Designing a nanobody against the AlpA regulator of Parafrankia

A surface that mixes charged side chains, hydrophobic groups and exposed backbone poses a problem of compensation. Polar groups give up water when buried and need new hydrogen-bond partners, while hydrophobic groups need a close fit. Such a site was the subject here, on AlpA, a predicted DNA-binding transcriptional regulator from Parafrankia.

Target sequence, possibly one domain of the protein: MKDDPAENSPGDSPEQAPVQLSSVGYVMHALGVSRTRAYYITDRHVGEKAFPLPFGVLYQGAGDTDRKHARVWLRSDVDAWLDRHHAGWRDTVDT

Starting nanobody: QVQLVESGGGLVQPGRSLRLSCAASGYSVEFYSNAWYRQAPGKQRELVASISSSGYTDYADSVKGRFTISRDNGKNTVYLQMNSLKPEDTAVYYCNVGGRQYWGQGTQVTVSS

None of these binders was made or assayed; all structures and outcomes were computed. Residues are numbered sequentially along each chain, not by an antibody scheme.

In the starting model, the nanobody's CDR1 loop placed F31 against target V57 and H69, and Y32 along the target loop from F51 to P54. In CDR2, S52, S53 and S54 hydrogen-bonded to target D43, and Y56 to target R44. In CDR3, R100 formed a salt bridge with target E48. Each round applied changes to the incumbent, the best design so far, and was judged against it.

Round 1. Y27N+S54Y, in CDR1 and CDR2, ranked lower than the starting design. The variant could not be placed reliably on the target. Binder Y27 had made no stable contact, whereas S54 had hydrogen-bonded to target D43. A tyrosine ring may have been too bulky to take over that role, although the two changes were not separated.

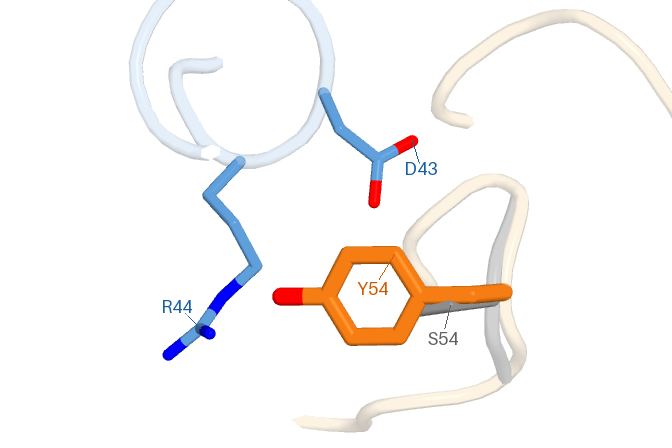
S54Y overlaid on the earlier pose near target D43 and R44, with the old side chain gray, the new one orange and target residues blue. Here and below, any dashes link polar atoms that lie close in one sampled model; the text counts only contacts that most of the models share.

Round 2. With Y32R+G98R, in CDR1 and CDR3, predicted binding was weaker, and the pose became uncertain. Binder Y32 had lain across target F51, P52, L53 and P54 while hydrogen-bonding to the F51 backbone. A charged, flexible arginine was probably a poor match for this hydrophobic stretch. The other arginine added bulk where G98 had only grazed target A50.

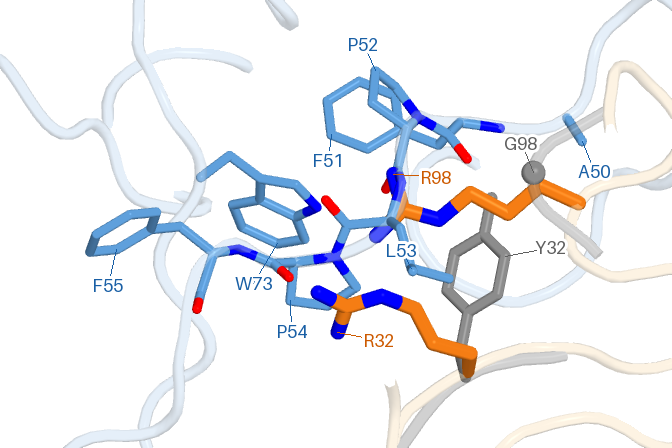
Y32R+G98R overlaid on the earlier pose beside target A50 through F55 and W73.

Round 3. E30R+D58E, in CDR1 and CDR2, was predicted to be deleterious. No dependable pose emerged, yet neither original residue had held a stable contact with the target. The contacts therefore left the loss unexplained, and the starting design remained the incumbent.

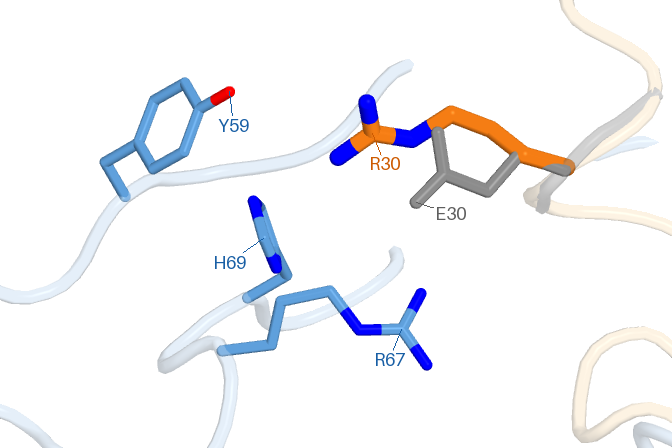
E30R overlaid on the earlier pose near target Y59, R67 and H69.

Round 4. Predicted affinity rose sharply with S33Q+G99N, in CDR1 and CDR3, and the variant became the incumbent. Binder S33 had hydrogen-bonded to the backbone of target D43; the longer glutamine bonded instead to the H45 backbone and rested against V46. N99 made only glancing contact with target G47, A50 and L53. Target G47 also changed partners, losing its hydrogen bond from binder Y37 and gaining a backbone bond with G98 and packing from R100. Glutamine plausibly helped by combining polar and nonpolar contact, but the gain belonged to the pair.

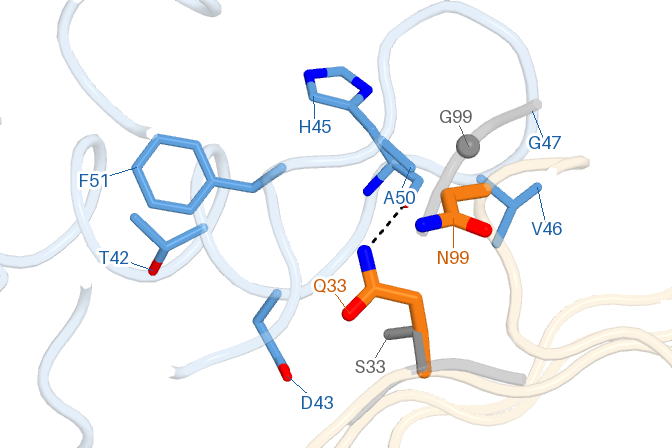
S33Q+G99N with target D43, H45, V46, G47, A50 and F51.

Round 5. S52A+R100P, in CDR2 and CDR3, ranked higher and was carried forward. Binder A52 still packed against target D43 but lacked serine's hydrogen bond, and P100 gave up arginine's contact with target G47. The G98 backbone bond also disappeared. In exchange, binder Q33 packed against D43, A35 met V46, and N99 hydrogen-bonded to the backbone of target A50. Proline restricts backbone motion and may have settled CDR3 in a useful shape, so the benefit could have been indirect.

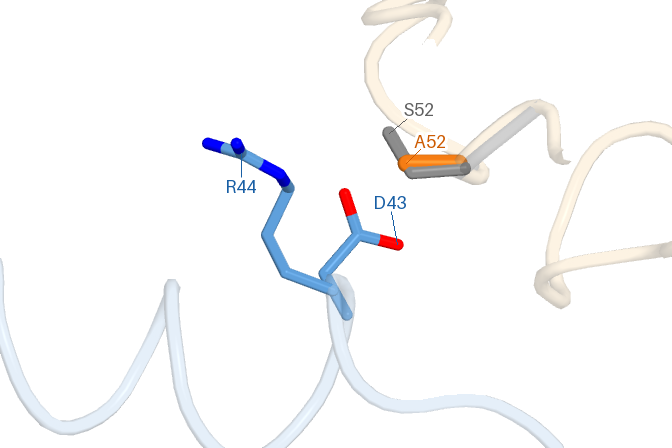
S52A beside target D43 and R44.

Round 6. Y56G+N99G, in CDR2 and CDR3, was expected to reduce affinity. Binder Y56 had both packed against and hydrogen-bonded to target R44, which glycine scarcely reached. At position 99, the bond to the target A50 backbone and the packing against A50 and P52 gave way to faint contact with G47 and A50. Either truncation could have been costly, and glycine may also have loosened the loops.

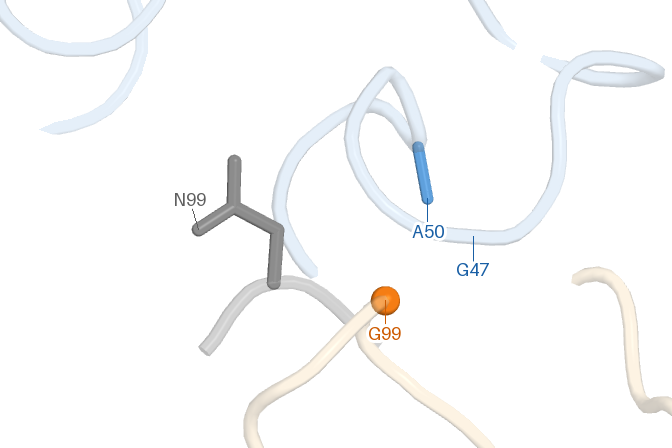
N99G near target G47 and A50, with the old binder overlaid on the new pose.

Round 7. For F31D+S53D, in CDR1 and CDR2, predicted binding was much weaker. The model offered no trustworthy placement. Binder F31 had covered target V57 and H69, and S53 had bonded to target D43 through both backbone and side chain. The changes probably removed useful hydrophobic contact and set one carboxylate against another.

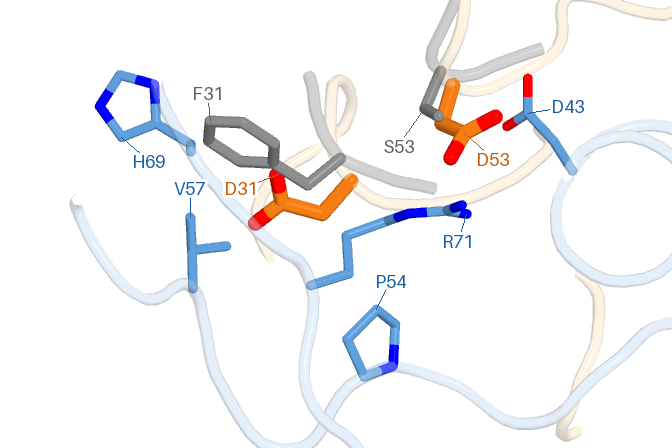
F31D+S53D overlaid on the earlier pose among target D43, V57, H69 and R71.

Round 8. S50A+Y56S, both in CDR2, was predicted to be neutral, so the incumbent stayed. Binder A50 touched target V46 more lightly than serine had, and S56 packed against target R44 without tyrosine's hydrogen bond. Neither the ring nor that bond appeared essential in this pairing. By inference, the loss in round 6 may have owed more to N99G, or to glycine's flexibility at position 56.

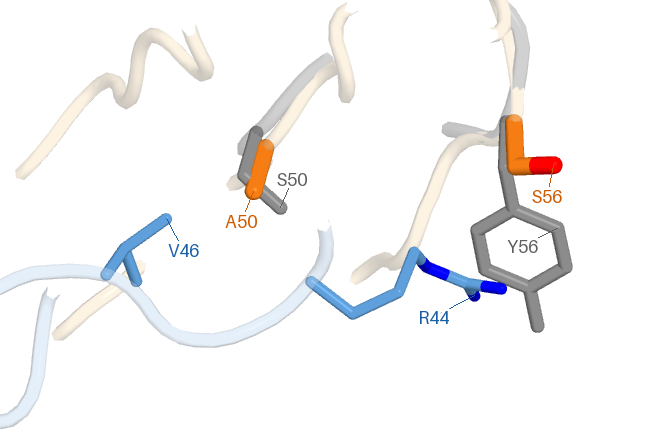
S50A+Y56S with target R44 and V46.

Round 9. Predicted affinity fell steeply with A52T+Q101D, in CDR2 and CDR3. Binder A52 had sat against target D43 and Q101 against target G47, but the variant's position was too uncertain to assign contacts. Threonine branches close to the backbone and may have crowded a space that accommodated alanine or serine. Aspartate could also have contributed.

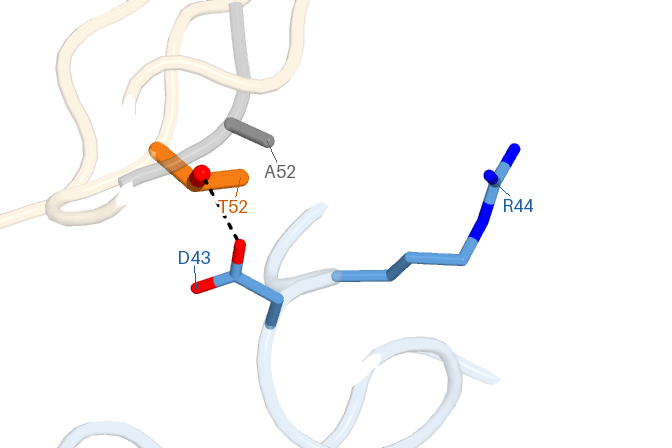
A52T next to target D43 and R44.

Round 10. Y27T+Y56F, in CDR1 and CDR2, ranked far lower. It lacked a credible pose. In the incumbent, binder Y27 had come to rest against target L53, a contact that the shorter threonine might not reach. Phenylalanine removed the hydroxyl from Y56, the partner of target R44, but round 8 had tolerated losing that hydrogen bond, so this alone was an unlikely explanation.

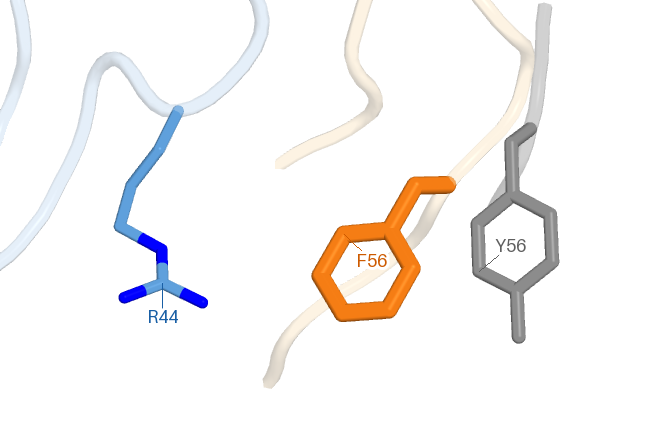
Y56F beside target R44.

Round 11. The CDR2 pair S50D+A52I was predicted to be strongly deleterious, and its binding mode was unresolved. Binder S50 had packed against target V46, where aspartate would bring a charge to a hydrophobic side chain. Isoleucine, like threonine in round 9, put a branched residue in place of A52 beside target D43, again suggesting limited room.

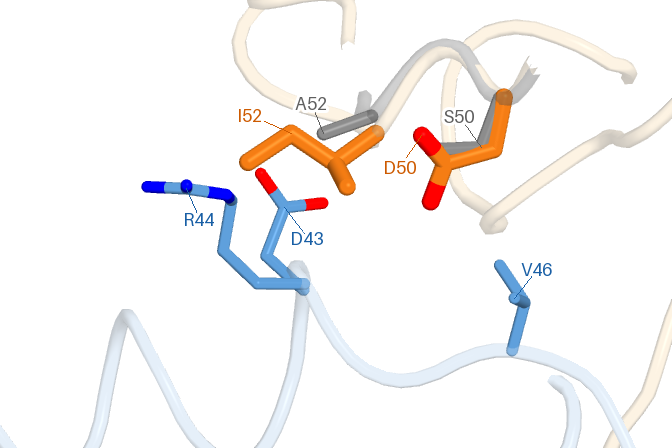
S50D+A52I overlaid on the earlier pose near target D43, R44 and V46.

Round 12. S53A+V97F, in CDR2 and CDR3, was expected to reduce affinity greatly. No convincing complex was obtained. Alanine removed the hydroxyl through which binder S53 had bonded to target D43. V97 had no stable target contact, but a large ring there might have disturbed the base of CDR3, so the hydroxyl could not take all the blame.

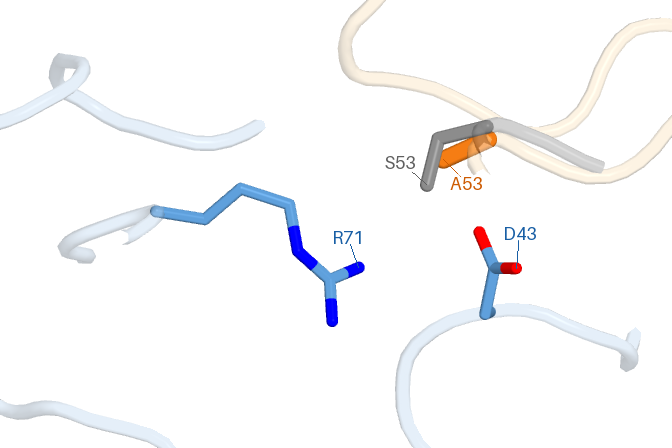
S53A overlaid on the earlier pose near target D43 and R71.

Round 13. With Y32M+Q101T, in CDR1 and CDR3, predicted affinity dropped markedly and the pose was ill defined. Methionine kept hydrophobic character but offered neither the flat ring that Y32 had laid over target F51 to P54 nor its hydroxyl. Together with round 2, this suggested a preference for tyrosine, although the change to binder Q101, beside target G47, may also have mattered.

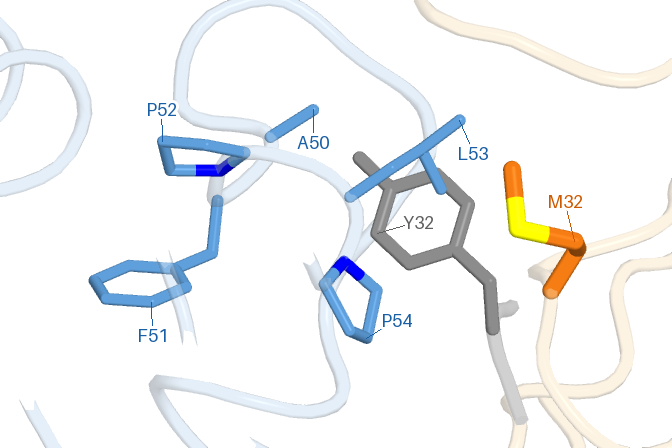
Y32M with target A50 through P54.

Round 14. Y27R+Y56R, in CDR1 and CDR2, ranked well below the incumbent. Its contacts could not be determined reliably. One arginine replaced the ring lying against target L53, and the other replaced the partner of target R44. A poorer hydrophobic match and repulsion between positive charges were both plausible causes.

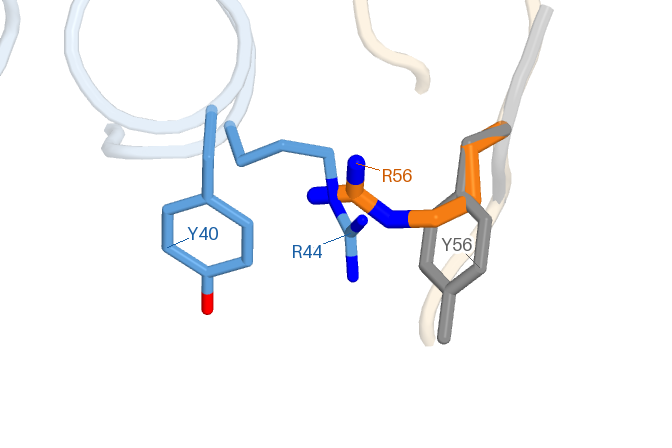
Y56R overlaid on the earlier pose near target Y40 and R44.

Round 15. The CDR3 pair Q101E+Y102M was predicted to be beneficial and became the incumbent. Binder Q101 had packed against target G47 and Y102 against target L53, yet neither replacement held a stable contact, so these positions did not directly explain the gain. In the new incumbent, binder N99 packed against target A50, F51 and P52 and hydrogen-bonded to the backbones of A50 and L53. The changes may have let the loop sit more favorably.

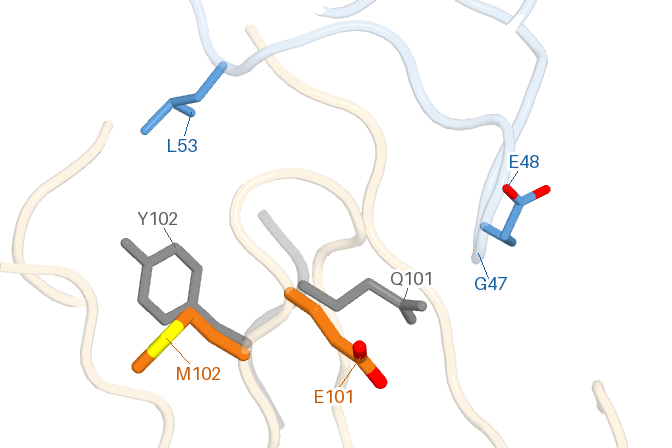
Q101E+Y102M with target G47, E48 and L53.

Round 16. Q33P+N99R, in CDR1 and CDR3, made predicted binding far weaker. Binder P33 only brushed target D43, losing glutamine's bond to the H45 backbone and its packing against V46. R99 touched target L53 but retained none of asparagine's hydrogen bonds. Proline cannot donate a hydrogen bond, and arginine was probably too long to fit as asparagine had.

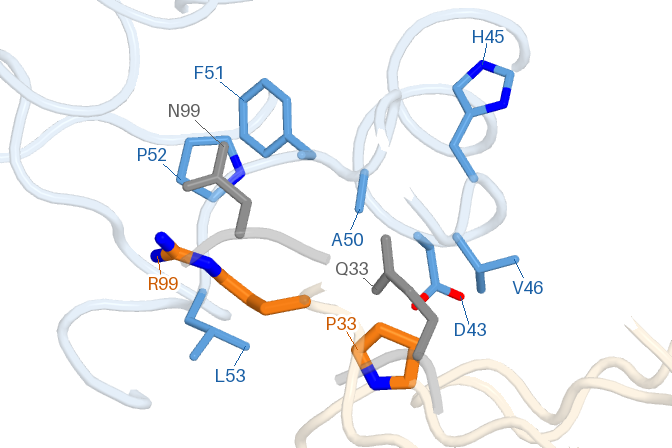
Q33P+N99R with target D43, H45, V46 and A50 through L53.

Round 17. Y56F+N99L, in CDR2 and CDR3, was predicted to be highly deleterious, and no reliable pose was found. Leucine resembles asparagine in size, but its side chain could not replace the bond from binder N99 to the target A50 backbone. Phenylalanine opposite target R44 had also featured in the large loss of round 10, so either change could have been responsible.

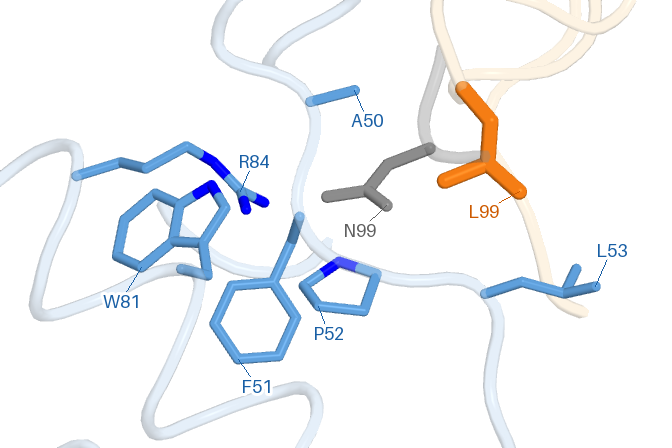
N99L overlaid on the earlier pose near target A50 through L53, W81 and R84.

Round 18. Q33S+N99G, which reversed round 4, ranked much lower. The variant had no well-defined placement. It removed the binder side chains that had engaged target D43, H45 and V46 on one side and A50 to P52 on the other. The glutamine and asparagine pair thus still mattered after the later changes, though their separate shares remained unknown.

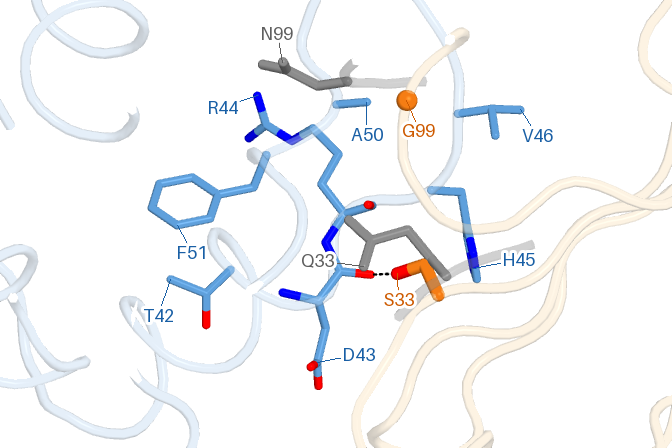
Q33S+N99G with target T42 through V46, A50 and F51.

Round 19. Predicted affinity fell substantially with S53F+P100Y, in CDR2 and CDR3. Binder F53 kept the backbone bond to target D43 and reached R71, but lost the side-chain bond. Y100 packed against target G47 and E48, whereas proline had lain against L53. Binder Y32 moved its hydrogen bond from the F51 backbone to that of P54 and stopped packing against F51, while Y27 left L53 and Y37 regained its bond to G47. The larger rings appeared to have shifted the interface, and the new contacts did not compensate.

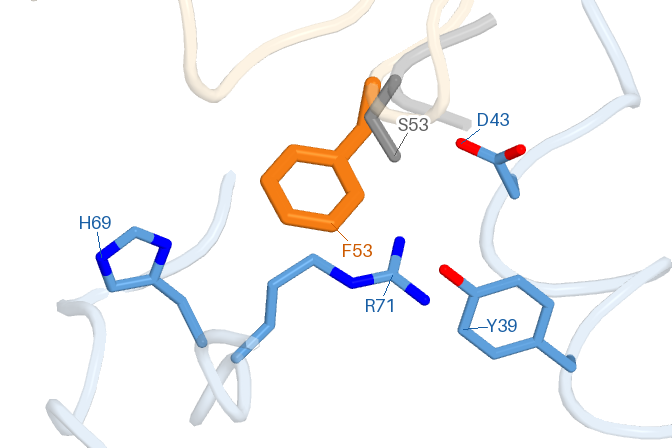
S53F with target Y39, D43, H69 and R71.

The best design was the incumbent from round 15, carrying S33Q+S52A+G99N+R100P+Q101E+Y102M. It ranked far higher than the start, and its interface was predicted with confidence.

Final nanobody: QVQLVESGGGLVQPGRSLRLSCAASGYSVEFYQNAWYRQAPGKQRELVASIASSGYTDYADSVKGRFTISRDNGKNTVYLQMNSLKPEDTAVYYCNVGNPEMWGQGTQVTVSS

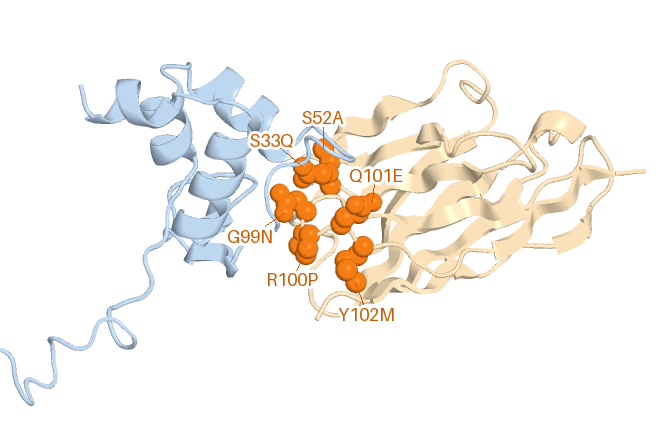
The final complex, with the target pale blue, the binder pale orange and side chains that differ from the start as orange spheres.

Because every round paired two changes, the preferences at single positions remained inferences. The predictions favored small residues around target D43: alanine at binder position 52 and hydrogen-bonding serines at 53 and 54. They favored amides facing the target's exposed backbone, with Q33 reaching H45 and N99 reaching A50. Hydrophobic surfaces were best served by binder Y32 along target F51 to P54, F31 against V57 and H69, Y27 and P100 against L53, and A35 and L47 against V46. Opposite target R44, position 56 accepted tyrosine or serine, while E101 and M102 were favored without stable contacts of their own.

The predictions argued against bulky or branched residues near target D43, like charges facing D43 or R44, and charged replacements on the hydrophobic surfaces. They also disfavored giving up the ring of binder Y32 or the Q33 and N99 pair.